A phenylalanine set in a methionine-rich loop marks this binding site on a 4Fe-4S ferredoxin-type domain-containing protein. The partner was an 84-residue minibinder. All structures and changes in binding described here were computed, not measured.

Target sequence: MNKFKVVKSWVTKAGLNACVLLVNDGSHHCGYVEVPEAIGHLDFYGWDEGTVDISVHGGVTYQGYPEWANDKQVIGFDCAHCDDMQKCPEHLKGTSMENMFMYTTGTWRDEEYCVNECESMAEQLINLVPKVSQ

Starting binder: MRILVIVKDGEGRLQRAIITEEELELLEEYLSNDNPNTEVEEIEPGEVEGVEDEGDFEPVRAYRPRTKGDPSRRIEFVIFEEKR

Modelled complex:
């Protein structure tokens, strides 16, 4: 079941496109920021030597050209780490699994939290773009 | 057939649930859900530390939901089937 929604799409204060998705049938949020073309060759994701560090919730966990972003390059983070609360997906409600501790413990990361993380990611990305001398 | 699911969190706490085969199908659909950031890795049950033998149940498979490029610290699942 491939279900996600775009819950917010906007231009950050730093001037980059961003969005927040609610994924996995309502389970948790993910946030994404478009990578400026000037630094699109940098690796922000993975464990390889030379990966550029972007400080965000749980680290950068996505870098790619997703179809839902019109194939623009984005980086992203997710709110499904061990301290994050997930909501029980609709298809698991009413089962004996709906009370498992991932649905009853941790902190719910709401849209506003993710918007703030996207704003921070965008600022960090822009700071990597070479300055234009005046 | 009874299915035992043991869920282990990032702090090592265990939660147990006895579920039906139909509920197992729902859980596995959840674990396979397409998420741009999250992959599910099927692993051997013995890779989940601290999950002991469960008497009337035998472990058959386990899962570790993880994100790409990030070592998973997420919740792990061990699936057991009732012994015949």
């Amino acid at each position: 079941m491939n279900k996600f929604k775009v819950v917010k799409s906007w231009v950050t204060k730093a001037g980059l496109n961003a969005c927040v998705l609610l994924v996995n049938d309502g389970s948790h949020h993910c946030g994404y920021v478009e990578v400026p073309e000037a630094i699109g060759h940098l690796d922000f994701y993975g464990w390889d030597e030379g990966t550029v560090d972007i400080s965000v919730h749980g680290g950068v966990t996505y870098q790619g050209y997703p179809e839902w972003a019109n194939d623009k390059q984005v980086i992203g983070f997710d709110c499904a780490h061990c301290d994050d609360m997930q909501k029980c997906p609709e298809h698991l409600k009413g089962t004996s699994m709906e009370n498992m501790f991932m649905y009853t413990t941790g902190t719910w990361r709401d849209e506003e939290y993710c918007v703030n993380e996207c704003e921070s990611m965008a600022e960090q990305l822009i700071n990597l773009v070479p300055k234009v001398s005046q | 057939m009874r299915i035992l699911v043991i869920v282990k969190d990032g702090e090592g706490r265990l939660q147990r649930a006895i579920i039906t085969e139909e509920e197992l199908e729902l859980l596995e659909e959840y674990l396979s859900n397409d998420n741009p950031n999250t992959e599910v890795e099927e692993i051997e049950p013995g890779e989940v530390e601290g999950v002991e033998d469960e008497g009337d149940f035998e472990p058959v498979r386990a899962y570790r939901p993880r994100t790409k490029g990030d070592p998973s610290r997420r919740i792990e699942f061990v699936i057991f089937e009732e012994k015949r």

At the start, the binder's V7, Q15, A17 and I19 covered target M97, M100 and F101. Its helix laid Y30 against target P89, H91 and L92, and the following loop reached the target's strands. Each set of binder swaps was made on the working design, the best so far, and compared with it.

## Design 1

Swapping in N35D and P65M gave a much stronger predicted binder, which became the working design. D35 kept the old contact with target V23 and added a hydrogen bond to the target's N24 backbone. The binder settled differently, bringing Y30 to target K3. M65 made no lasting contact, so the aspartate seems the likelier contributor, though neither swap was tested alone.

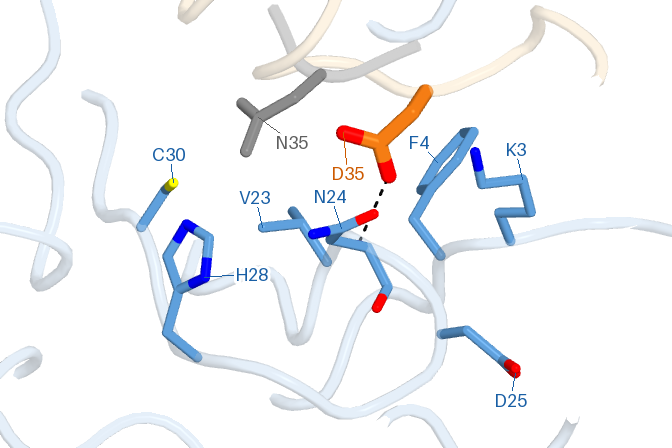
N35D near target V23 and N24, with the old side chain gray, the new one orange and target residues blue. Here and below, any dashes link polar atoms that lie close in one sampled model; the description keeps to bonds found in a majority of the models.

## Design 2

The I18P, D35R, R73N variant's predicted affinity fell sharply, and no reliable complex emerged. R35 reversed the charge beside target N24, while asparagine could not reproduce R73's salt bridge to target D78. Proline may also have distorted its strand.

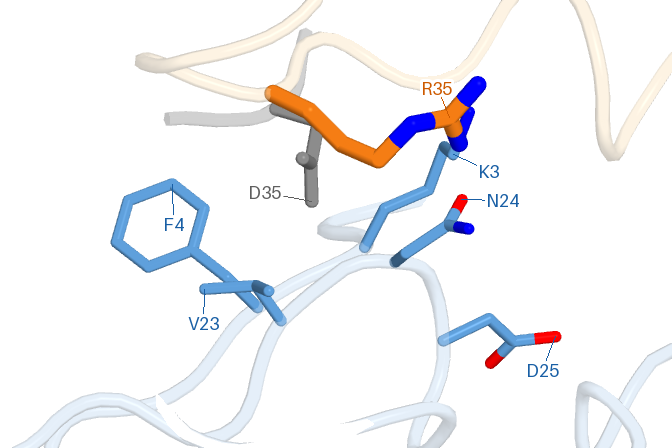
D35R, overlaid on the working design's pose, near target K3 and N24.

## Design 3

Against the target, E28L, P36E and N37M made for an essentially unchanged binder in the prediction. Position 28 stayed out of contact. E36 lost proline's contacts with target L21 and V23. M37 traded a hydrogen bond to target H28 for nonpolar contacts with target F4, L21 and W68, perhaps compensating.

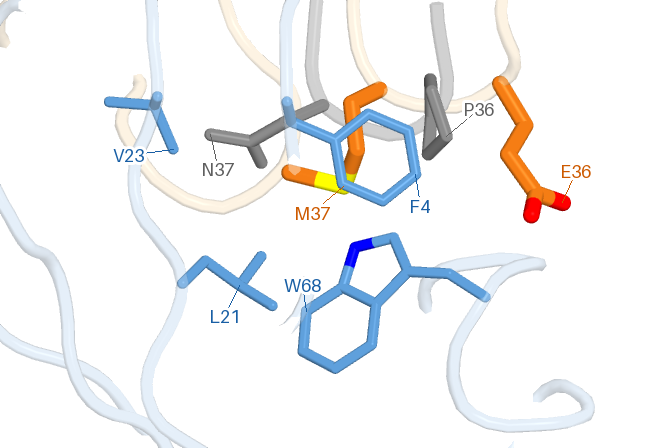
P36E and N37M near target F4, L21 and W68, with the old binder overlaid on the new pose.

## Design 4

Variant V5S, L26M, P71M behaved as a compromised binder in the model. M26 kept its backbone hydrogen bond to target H91, but its side chain moved from that residue to target T95. Positions 5 and 71 had little contact before or after, leaving the cause uncertain.

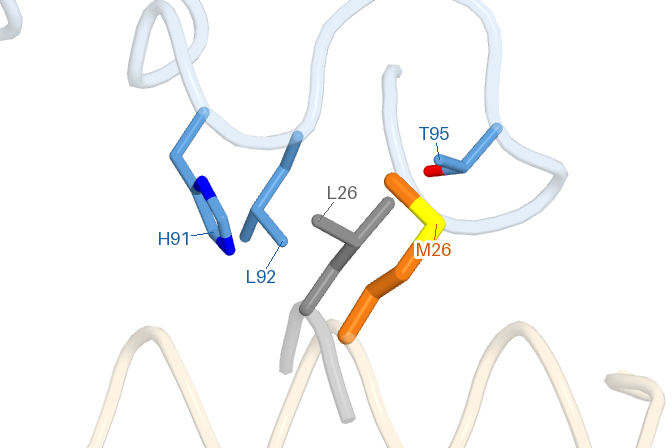
L26M beside target H91, L92 and T95.

## Design 5

With R2K, I79F, E81F and R84A, predicted binding stayed about level. None of these positions held a lasting target contact before or after, which probably explains the tolerance.

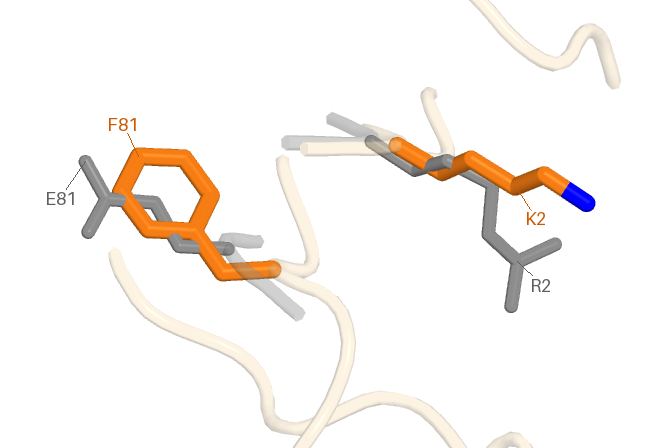
R2K and E81F, with no target residue near enough to draw.

## Design 6

The A17I, Y30R variant's computed affinity dropped steeply, without a credible bound structure. Y30's ring had lain among target P89, L92 and F101, nonpolar neighbors poorly suited to arginine. Branched I17 may also have crowded target M100.

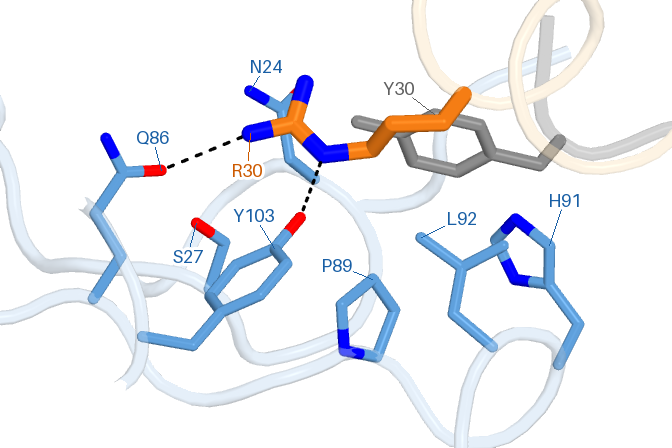
Y30R near target P89, H91 and L92.

## Design 7

E23R, Y30L, D34A and R73W made for a far worse predicted binder that could not be placed reliably. D34 had only grazed the target. The other swaps removed Y30's ring, the carboxylate hydrogen-bonded to target S96 and the charge paired with target D78, and any could have mattered.

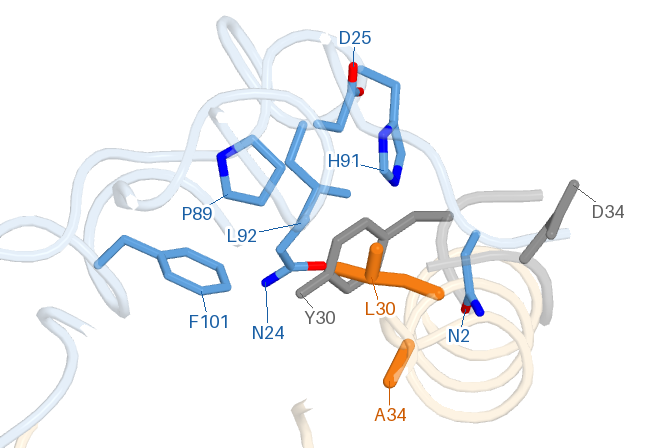
Y30L and D34A near target N24, P89 and L92.

## Design 8

Variant V7L, T38I was modelled as a poorer binder. L7 reached target F101 as well as M100, but binder A17 slipped from M100 to M97, suggesting that the extra bulk disturbed a close fit. Position 38 remained peripheral.

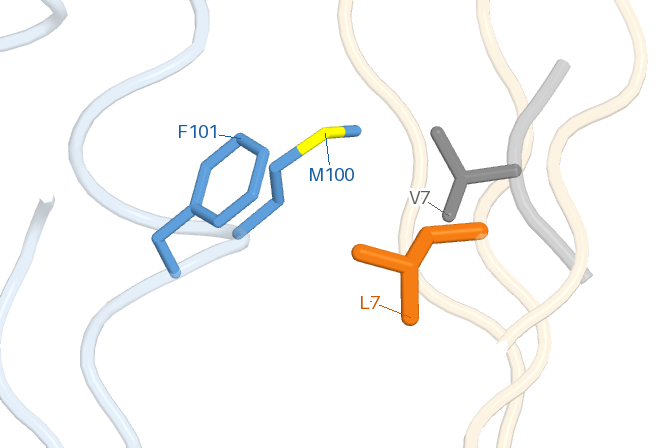
V7L against target M100 and F101.

## Design 9

Swapping in E29P, Y30W, D35L and R73L left the predicted binder much weaker, with no dependable pose. Side chains that had hydrogen-bonded to target H91, N24 and H81 all changed, and proline may have disrupted the helix. Tryptophan's own effect could not be separated.

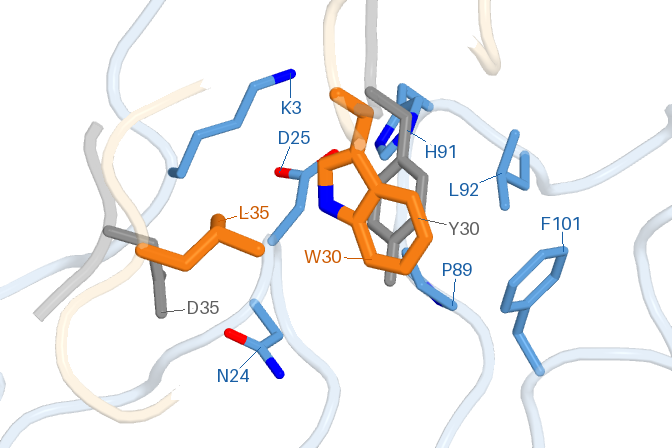
Y30W and D35L near target K3, N24 and F101.

## Design 10

The E23P, D35E variant's predicted affinity decreased greatly. Proline gave up the hydrogen bonds to target S96. The longer E35 left target N24 for H28, ending near target D78, a like charge that probably repelled it. The binder moved, and V7, Q15 and A17 lost target M100.

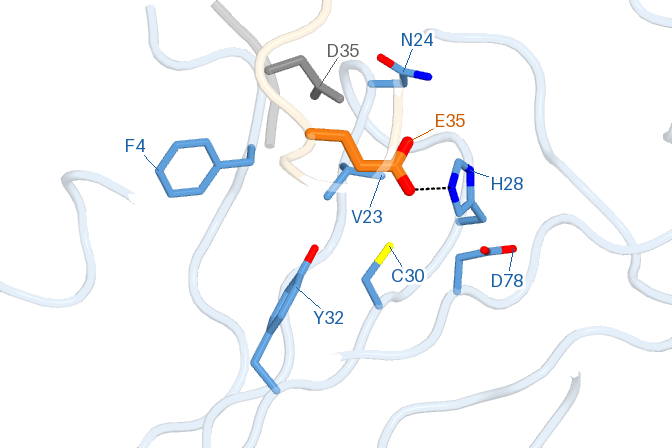
D35E near target N24, H28 and D78.

## Design 11

E29T and R73Y made for a worse binder in the prediction. Short T29 lost glutamate's hydrogen bond to target H91. Y73 still bonded to the target's A80 backbone, but lost the salt bridge to D78 and the contacts with H81. Thinner polar contact at either position could explain the decline.

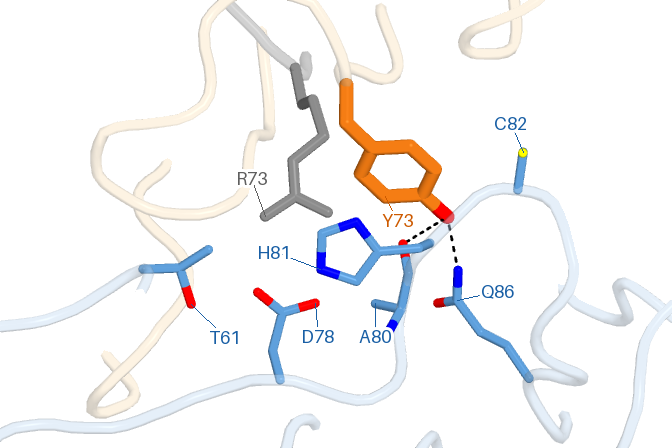
R73Y near target D78, A80 and H81.

## Design 12

Variant L26F, L27K, R73M behaved as a severely compromised binder in the model, finding no convincing pose. Lysine put a charge where leucine had met nonpolar target M97, and methionine removed the charge facing target D78. F26 also added bulk beside target H91.

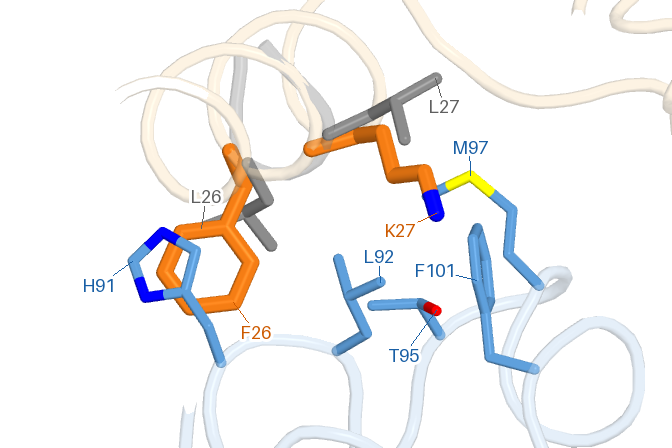
L26F and L27K, overlaid on the working design's pose, near target H91 and M97.

## Design 13

With P36F and F77H, the binder ended up weaker by prediction. F36 exchanged target V23 for the rings of target Y32, Y62 and W68, but binder Y30 lost its hold on target K3. The more polar H77 left target F101. Added aromatic contact apparently could not offset these losses.

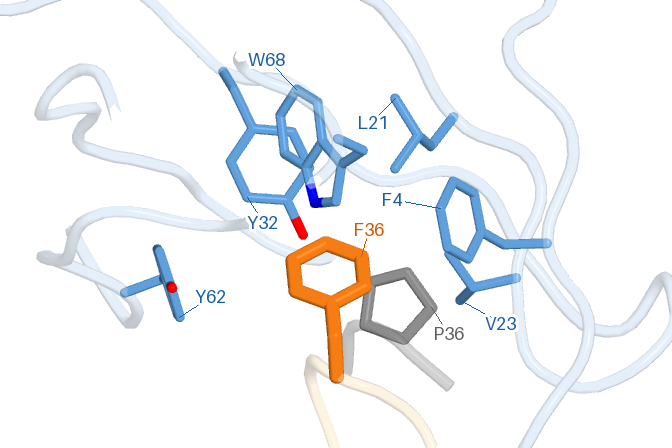
P36F among target F4, Y32, Y62 and W68.

## Design 14

The L27R, E29D variant's computed affinity plunged, and its placement was unreliable. As in design 12, a positive charge replaced the leucine facing target M97, suggesting that this spot favors a nonpolar side chain. D29 may also have been too short to reach target H91.

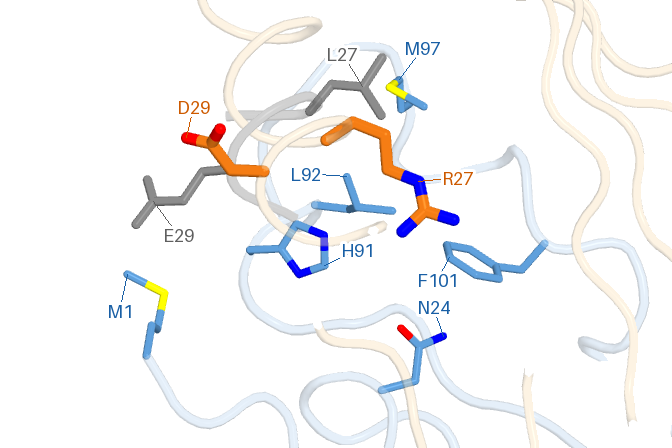
L27R and E29D near target H91 and M97.

## Design 15

Y30W, N33S and I75T made for a better predicted binder, the new working design. W30 gave up tyrosine's contacts with target N24 and H91, kept K3, P89, L92 and F101, and reached M1. Unlike the asparagine, S33 engaged the target, hydrogen-bonding to its M1 backbone. Position 75 still only brushed target Y103. A firmer grip on the target's N-terminus may explain the gain, and tryptophan alone evidently did not account for design 9.

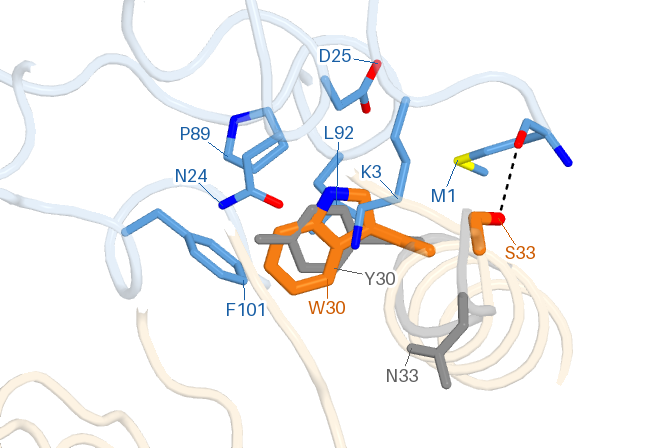
Y30W and N33S beside target M1, K3 and F101.

## Design 16

Variant A17G, P36E, T67S was modelled as a greatly compromised binder. Glycine removed the methyl group resting on target M100, and binder V7 lost that methionine too. E36 left target F4, L21 and V23, this time without design 3's M37 to cover the patch. S67 lost only a glancing contact.

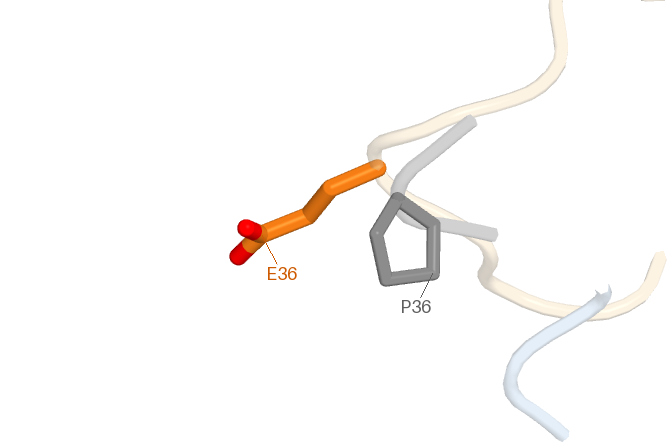
P36E, with the old binder overlaid on the new pose and no target residue near enough to draw.

## Design 17

Swapping in L26I, E28R, S32A and F77L gave a much stronger predicted binder, which was carried forward. The swapped residues' contacts do not explain this: I26 remained marginal, R28 and A32 made no lasting contact, and L77 touched target F101 less than phenylalanine had. Binder V7, L27 and M65, however, all gained contact with F101, so the smaller leucine may have let them close around it.

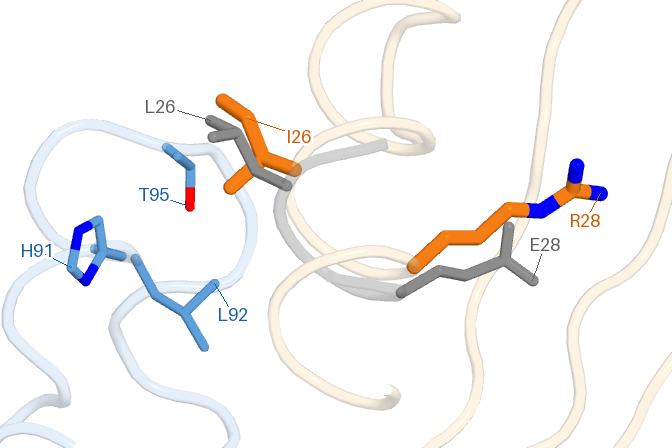
L26I and E28R near target H91, L92 and T95.

## What the target favors

Design 17 was the best overall, with a confidently modelled interface and far better predicted binding than the start. It carried N35D, P65M, Y30W, N33S, I75T, L26I, E28R, S32A and F77L.

Final binder: MRILVIVKDGEGRLQRAIITEEELEILREWLASDDPNTEVEEIEPGEVEGVEDEGDFEPVRAYRMRTKGDPSRRTELVIFEEKR

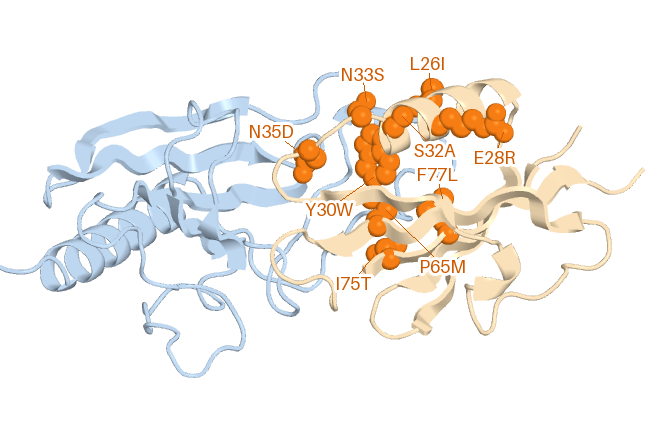
The final complex, with the target pale blue, the binder pale orange and side chains changed from the start as orange spheres.

Because swaps came in groups, individual preferences remain inferences. The predictions favor nonpolar cover for target M97, M100 and F101, supplied by binder V5, V7, A17, I19, L27 and M65. They favor a large aromatic at binder position 30, against target P89, L92 and F101, and a nonpolar loop residue such as P36 against target F4 and L21.

Around these, the favored polar contacts join binder E23 to target S96, S33 to the target's M1 backbone, D35 to its N24 backbone, and R73 to its D78 and H81. The predictions argue against a positive charge at binder position 27, a nonaromatic residue at 30, replacing A17 or R73, lengthening D35, and introducing proline into the helix or strands.